Side-chain substitutions in a nanobody against an Imm8 family immunity protein

The starting design was a nanobody of 121 residues, set against an Imm8 family immunity protein from the Sinorhizobium/Ensifer group with all three binding loops (CDRs) and part of its framework in contact. Nothing was measured in a laboratory: every structure and every effect described here was computed. Residues are numbered sequentially along each chain, without an antibody numbering scheme.

Target sequence, possibly one domain of the protein: MKASYHGYRILDHDKQGAGWQPDDPEDFEFSIDFYAGSGCGADAFAAEVCSPRRFLKKHATSLCSPQGVLIMPSFDLVALNNFLRELCEGTEAQTWDALALKLNATGRWEFAHRT

Starting nanobody: QVQLVESGGGLVQAGGSLRLSCAASGFGDRFVITHWYRQAPGKEREWVAAIDRRAGTTHYADSVKGRFTISRDNAKNTVYLQMNSLKPEDTAVYYCNVLVFLPDGLGIDYWGQGTQVTVSA

The two are predicted to dock like this:
Amino acid sequence: MKASYHGYRILDHDKQGAGWQPDDPEDFEFSIDFYAGSGCGADAFAAEVCSPRRFLKKHATSLCSPQGVLIMPSFDLVALNNFLRELCEGTEAQTWDALALKLNATGRWEFAHRT
Amino acid sequence: QVQLVESGGGLVQAGGSLRLSCAASGFGDRFVITHWYRQAPGKEREWVAAIDRRAGTTHYADSVKGRFTISRDNAKNTVYLQMNSLKPEDTAVYYCNVLVFLPDGLGIDYWGQGTQVTVSA
Repeated sequence: MKASYHGYRILDHDKQGAGWQPDDPEDFEFSIDFYAGSGCGADAFAAEVCSPRRFLKKHATSLCSPQGVLIMPSFDLVALNNFLRELCEGTEAQTWDALALKLNATGRWEFAHRT
Repeated sequence: QVQLVESGGGLVQAGGSLRLSCAASGFGDRFVITHWYRQAPGKEREWVAAIDRRAGTTHYADSVKGRFTISRDNAKNTVYLQMNSLKPEDTAVYYCNVLVFLPDGLGIDYWGQGTQVTVSA
């Protein structure tokens, strides 16, 4: 089966709603859920979206192993949406749980604890 | 233009049942996920259950699994939460949340005003 992509939600309270943009398109971060499922269903996958400059500011002073981080060079929600669609629709497995675990490498699957 | 109205809350004794309704309109043909959340006095709002509009896929928080059932009637634009075997700890204001995906992929949350559920010992 292949994953279907349905969209994403910006989780940060002060960044919700149509038309939000960061003050600096090269220095930003925000959290998302993206939604993918088998056929018409949808599960949430949590990810952080950062510019390279913001990522370096957060991690410059310590060893880190970031998971679920999407690096976006300049703020572009069209590019984000296209990336998430291609990621989800390019992912294939025999069962939904196996497929969701593959997507879990990019965004933390809301039900990963059940497996 | 989007409107959400929760109903069906009330007072019930432990072990009883209630059925909540979320009537929601204004979405057109967009993909929609309906969530139920609840908030008890002095606590953080917690997620309870979800159903998507197209496939009717359902998900439940562990605390309500086996007792609560989420369902839909697309002809009425209504999502239901059947709550059985109610416990005093289920006492909360229950909120309907509708997540609507715009054509460019961005999801927008809409919240109802909430409906009170009180479960007496």

The binder's CDR3 ran along a target strand, where Gly105 and Gly107 made backbone hydrogen bonds with the target's Tyr8. Around them, the binder's Leu99, Phe101 and Leu106 packed against the strand and its surroundings, and Asp109 formed a salt bridge with the target's Arg9. CDR1 and CDR2 met the target loop containing Cys40, while the framework reached the target's Phe111 and Arg114.

The first round made the substitution G105E in CDR3, and the variant ranked far lower than the start. Gly105 had paired its backbone with the target's Tyr8; with glutamate, no reliable binding arrangement emerged. Glycine fits tight spaces and adopts backbone angles that other residues resist, and either property may have mattered here.

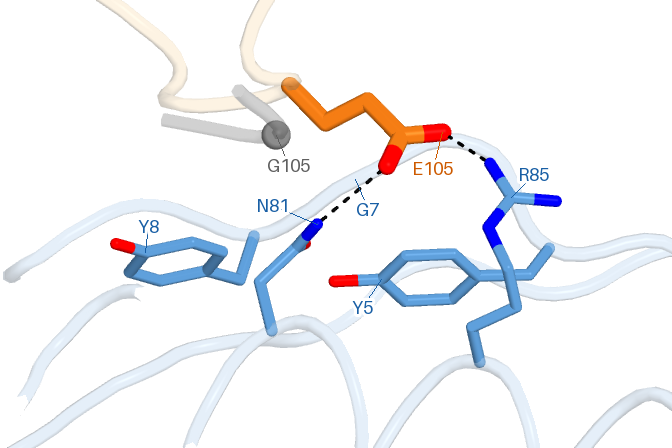
G105E near the target's Tyr8, Asn81 and Arg85, with the old side chain gray, the new one orange and target residues blue. Each close-up shows one of several predicted models, with close polar atoms joined by dashes; the text follows the consensus of the predictions, so the two can differ.

Next door, D104E left the ranking essentially unchanged and was not kept. Both residues made a backbone hydrogen bond to the target's Asn81, a contact that plausibly depended little on side-chain length. Elsewhere, the binder's His59 lost its hydrogen bond to the target's Asp43, at no evident cost.

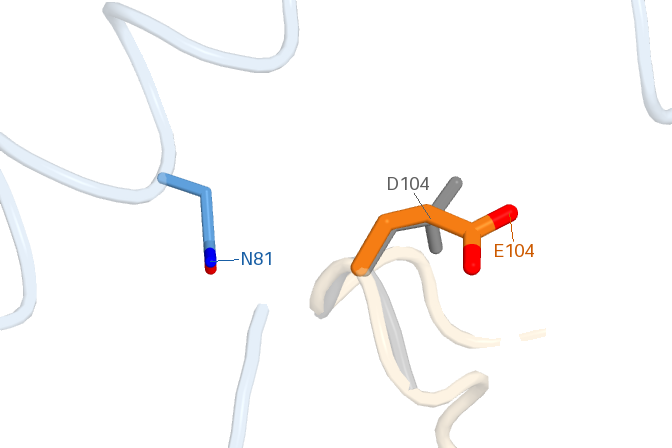
D104E beside the target's Asn81.

The CDR3 substitution L99S was predicted to bind worse. Leu99 had rested against the target's Arg9 and Tyr35, whereas serine offered only a hydrogen bond to Arg9. The binder gained hydrogen bonds from Asn97 and Asp109 but lost those from His59 and Tyr60. The added polar contacts apparently could not replace the leucine's nonpolar surface.

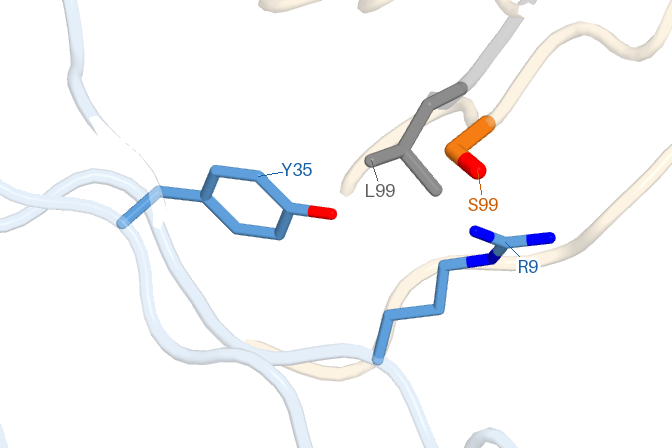
L99S with the target's Arg9 and Tyr35.

Round four combined R54F and H59M in CDR2 with D109P in CDR3, a set the calculation strongly disfavored. The binder's Arg54 had touched the target's Cys40, His59 had contacted Asp43 and Phe111, and Asp109 had paired with Arg9. Methionine and proline could not reproduce those polar interactions, but the variant had no dependable placement, and no single substitution could be blamed.

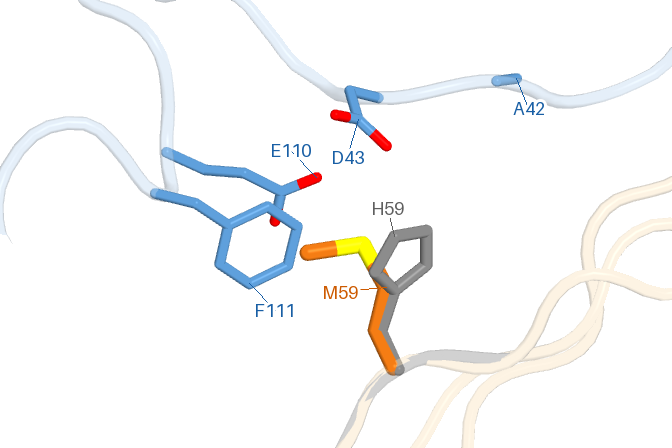
H59M overlaid on the earlier pose, near the target's Asp43, Glu110 and Phe111.

Together, F101A, G105L and D109E ranked far lower, again without a credible complex. Alanine removed a ring that had lain against the target's His6, Gly7, Tyr8 and Tyr35. Leucine added bulk at the backbone pairing with Tyr8, and glutamate lengthened the acid facing Arg9. Any of these could have contributed.

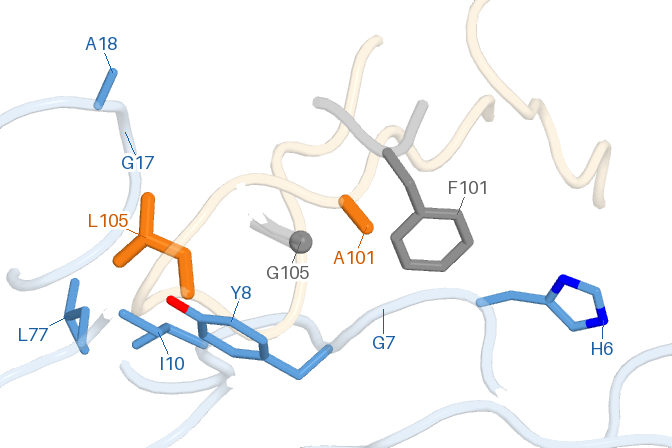
F101A and G105L overlaid on the earlier pose, near the target's His6, Gly7, Tyr8 and Ile10.

Round six tested F101L alone, and it was expected to hurt binding severely. The model could no longer place the binder with confidence. Leucine is also hydrophobic, so the result suggested that the surface around the target's Gly7 needed the size and flat shape of the phenylalanine ring.

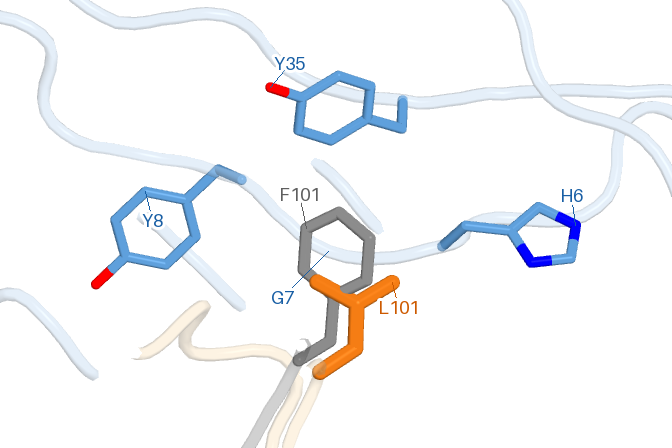
F101L with the target's His6, Gly7, Tyr8 and Tyr35.

The next round joined F31Y in CDR1 to R53N and A55G in CDR2. This variant ranked higher and became the best design so far, carrying all three forward. The binder's Tyr31 kept the old ring's packing on the target's His6 and Ala42, though not on Cys40. Gly55 only grazed Cys40, where alanine had packed, and position 53 had no lasting target contact before or after. These contacts did not explain the gain, which belonged to the set as a whole.

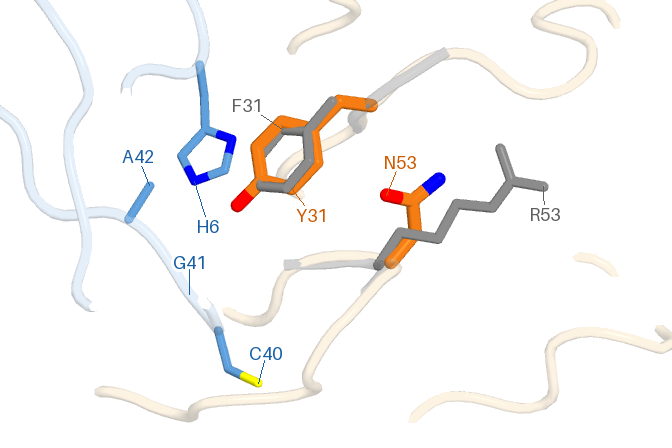
F31Y and R53N near the target's His6, Cys40, Gly41 and Ala42.

On this new background, Y31R, F101Y and D109P were predicted to bind far worse, and no trustworthy pose remained. The binder had exchanged its ring on the target's His6 and Ala42 for a flexible cation, added a hydroxyl to the ring at 101 and given up the charge facing Arg9. Whether tyrosine alone would suit position 101 stayed unresolved.

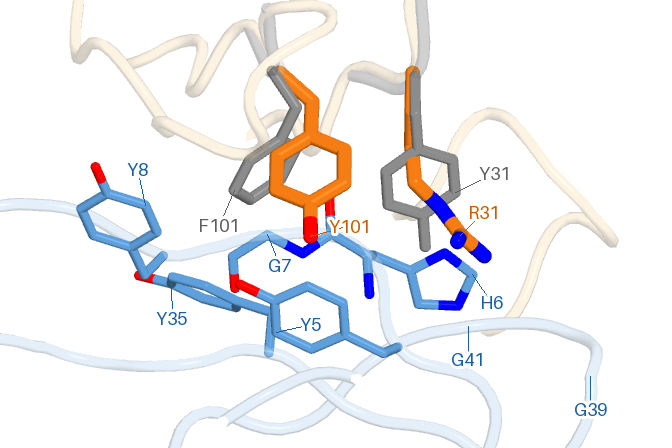
F101Y and Y31R overlaid on the earlier pose, near the target's His6, Tyr8, Tyr35 and Gly41.

The single substitution F101R was heavily disfavored by the calculation. The phenylalanine's packing against the target's strand and Tyr35 gave way to an uncertain placement. Arginine is large and has a flat tip, but its charge and flexibility probably made it a poor stand-in for a rigid, nonpolar ring.

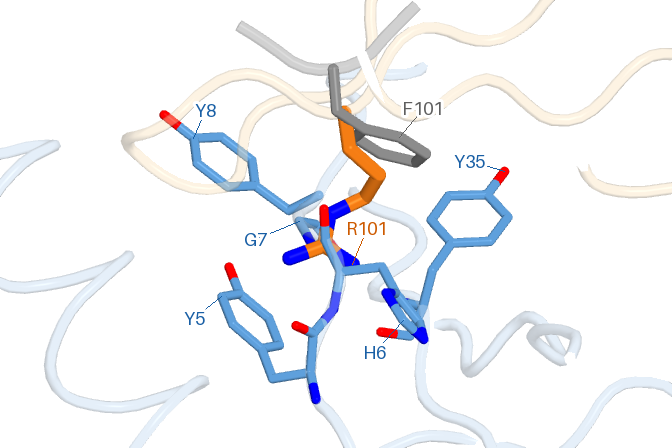
F101R overlaid on the earlier pose, with the target's His6, Gly7, Tyr8 and Tyr35.

In round ten, D109W ranked far below the best design so far, with no convincing complex. The binder's Asp109 had both packed against the target's Arg9 and balanced its charge. Tryptophan can stack on arginine, but here the loss of the salt bridge, the extra bulk or both seemed to outweigh that possibility.

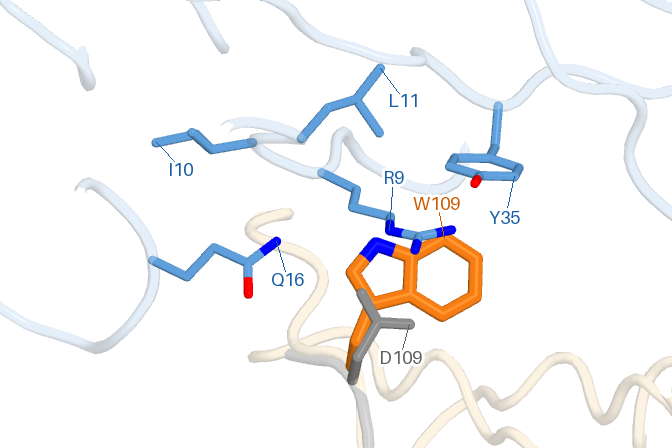
D109W overlaid on the earlier pose, near the target's Arg9, Gln16 and Tyr35.

R30G and Y31F in CDR1, made with T57S in CDR2, were expected to hurt. Locally, little changed: the binder's position 30 remained without a stable contact, and Phe31 still packed on the target's His6 and Ala42. Ser57 kept threonine's hydrogen bond to the backbone of Cys40 but lost its packing on Gly41. Farther off, the framework's Trp47 left the target's Phe111, and Tyr60 and Asp62 lost a hydrogen bond and a salt bridge to Arg114. That loosening may have caused the decline, though it could not be traced to one substitution.

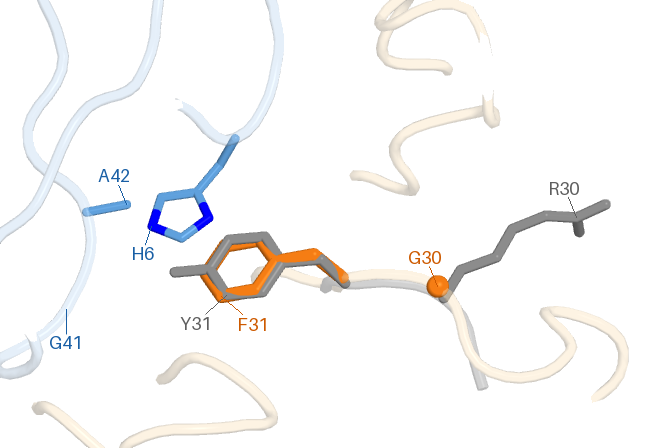
Y31F and R30G near the target's His6, Gly41 and Ala42.

With H59K in CDR2, the design was predicted to bind better, and it became the best design so far. The binder's His59 had made a hydrogen bond to the target's Asp43 and packed on Phe111. Lysine preserved the packing and formed a salt bridge with Asp43, while the binder's Thr57 gained a hydrogen bond to the backbone of the target's Gly41. Lysine probably suited the site because its hydrocarbon stem could lie against the ring while its tip, more reliably charged than histidine, reached the acid.

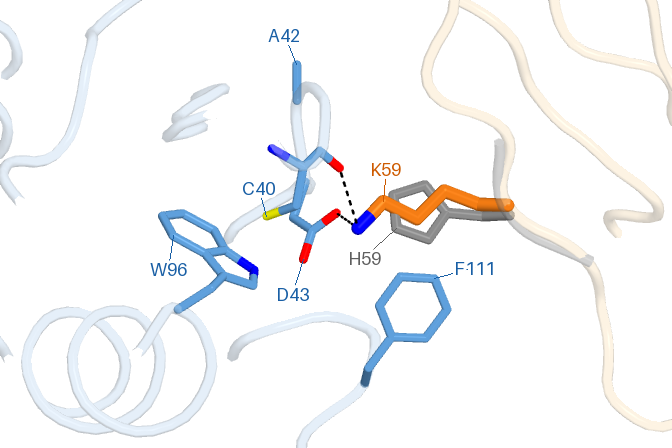
H59K with the target's Ala42, Asp43, Trp96 and Phe111.

Built on that design, Y31T, F101N and L106Y ranked far lower and gave no reliable pose. Two binder rings that had shared the target's His6 became small polar groups, and the leucine against Tyr8 and Ile10 grew larger. Given the earlier single substitutions, losing Phe101 could have been enough.

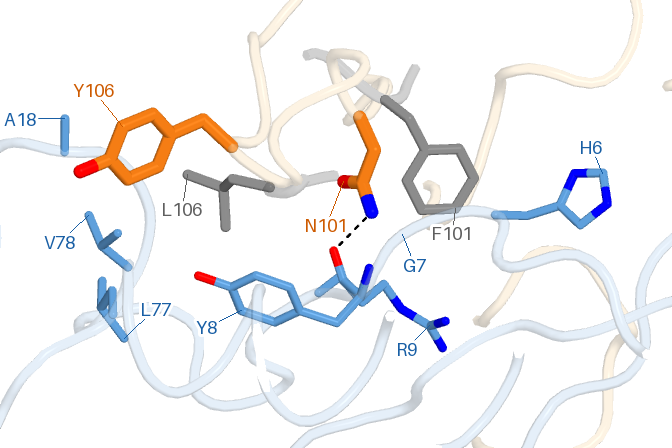
L106Y and F101N near the target's His6, Gly7, Tyr8 and Leu77.

The calculation also strongly disfavored Y31M, L99A and F101M, leaving the binder's position uncertain. All three new residues were nonpolar, but the methionines lacked the rings that had met the target's His6, and alanine lacked leucine's reach toward Arg9 and Tyr35. Shape appeared to matter, although the separate effects were unknown.

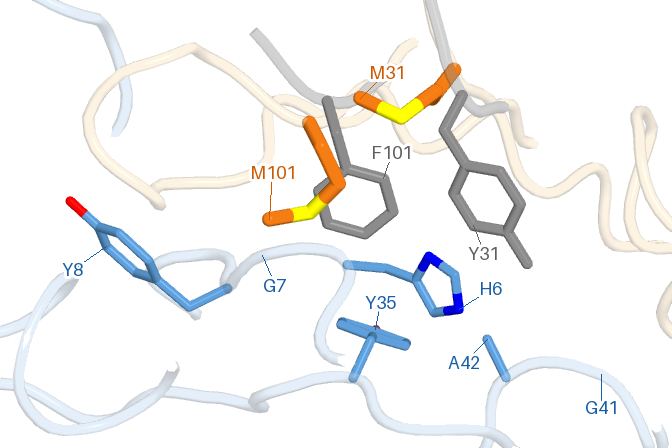
F101M and Y31M overlaid on the earlier pose, near the target's His6, Tyr35 and Ala42.

Round fifteen isolated Y31N, which was expected to hurt considerably. The binder's Asn31 made a hydrogen bond to the target's His6, but the ring's packing on His6 and Ala42 was gone. As at position 99, a small polar residue seemed a poor exchange for broad contact.

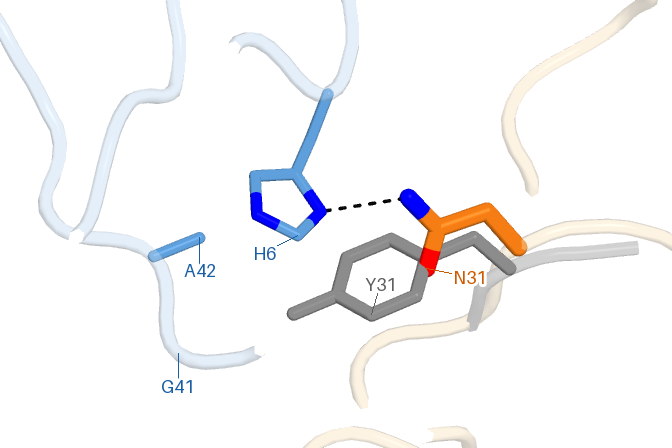
Y31N with the target's His6, Gly41 and Ala42.

In CDR3, L106D was predicted to bind much worse. Leucine had nestled against the target's Tyr8 and Ile10, whereas aspartate only brushed Lys15 in a shifted pose. The binder's Phe101 also lost its packing on Tyr8, and Thr57 its hydrogen bond to Gly41. The cost of placing a charge on a nonpolar patch likely drove the shift.

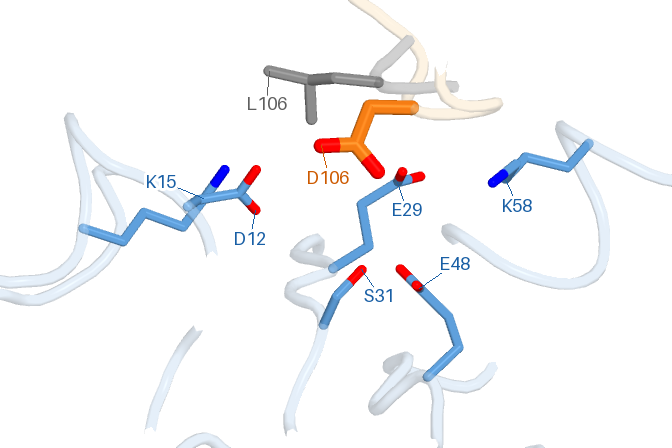
L106D, with the earlier binder overlaid on the variant's pose, near the target's Asp12, Lys15 and Glu29.

The combination of T57V, N97Q and L106Y ranked about level with the best design so far and was not adopted. The binder's Val57 still packed on the target's Cys40 and Gly41 but could not keep threonine's hydrogen bond. Position 97 stayed in marginal contact with Arg9. Tyr106 retained the packing on Tyr8 and Ile10 and added a hydrogen bond to the backbone of Gly17. The site thus appeared to accept a larger ring, although gains and losses may have cancelled.

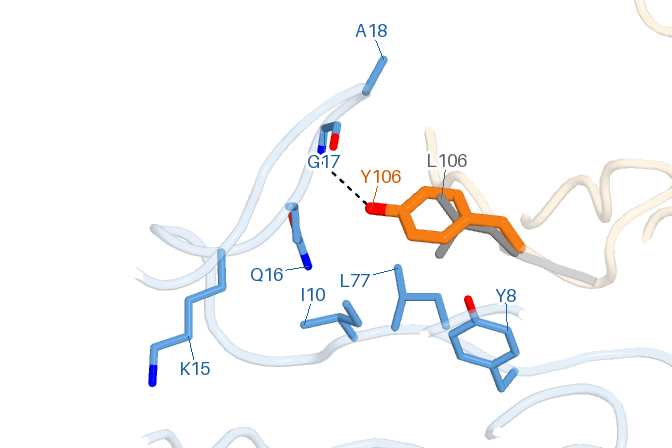
L106Y with the target's Tyr8, Ile10 and Gly17.

F101G ranked far lower, and the complex could not be modelled with confidence. Glycine left no side chain to cover the target's His6, Gly7, Tyr8 and Tyr35, consistent with the ring serving as an anchor.

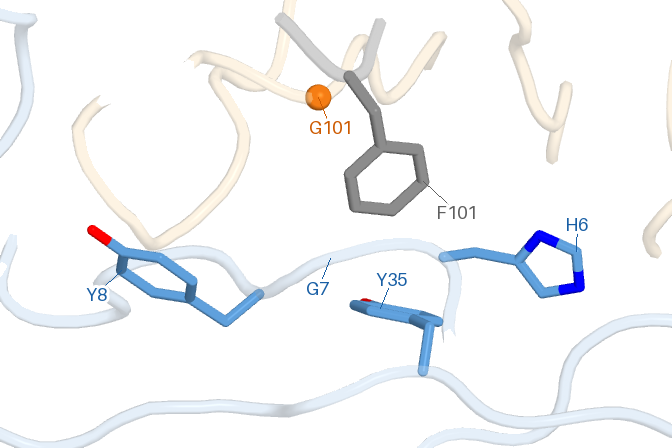
F101G overlaid on the earlier pose, with the target's His6, Gly7, Tyr8 and Tyr35.

The best design overall came from round twelve and carried F31Y, R53N, A55G and H59K. It ranked far higher than the start, and its interface was predicted with confidence.

Final nanobody: QVQLVESGGGLVQAGGSLRLSCAASGFGDRYVITHWYRQAPGKEREWVAAIDNRGGTTKYADSVKGRFTISRDNAKNTVYLQMNSLKPEDTAVYYCNVLVFLPDGLGIDYWGQGTQVTVSA

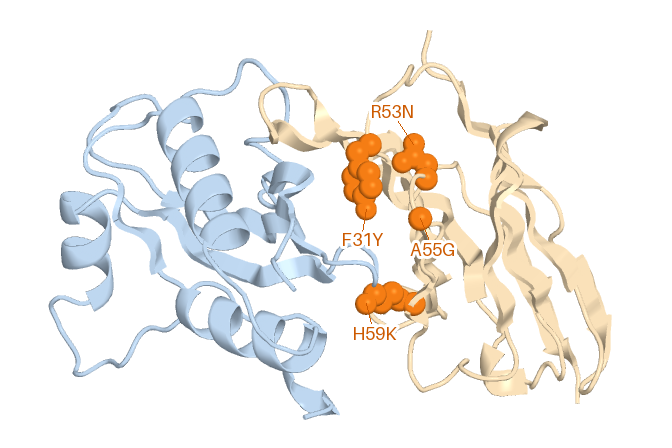
The whole final complex, with the target pale blue, the binder pale orange and side chains that differ from the start as orange spheres.

Against this target, the predictions favored a CDR3 paired with the backbone of the target's Tyr8, with glycine retained at binder position 105 and phenylalanine at 101. They favored leucine at 99 against the target's Arg9 and Tyr35, leucine or possibly tyrosine at 106 against Tyr8 and Ile10, and an aromatic ring at 31 against His6 and Ala42. Charge was favored where it had a partner, with the binder's Asp109 facing the target's Arg9 and Lys59 facing Asp43, while position 104 accepted either acid. The framework contacts with the target's Phe111 and Arg114 also appeared worth preserving. The predictions argued against replacing Phe101, enlarging Gly105, putting bulk in place of Asp109, or trading the packing at 31, 99 and 106 for small polar or charged side chains.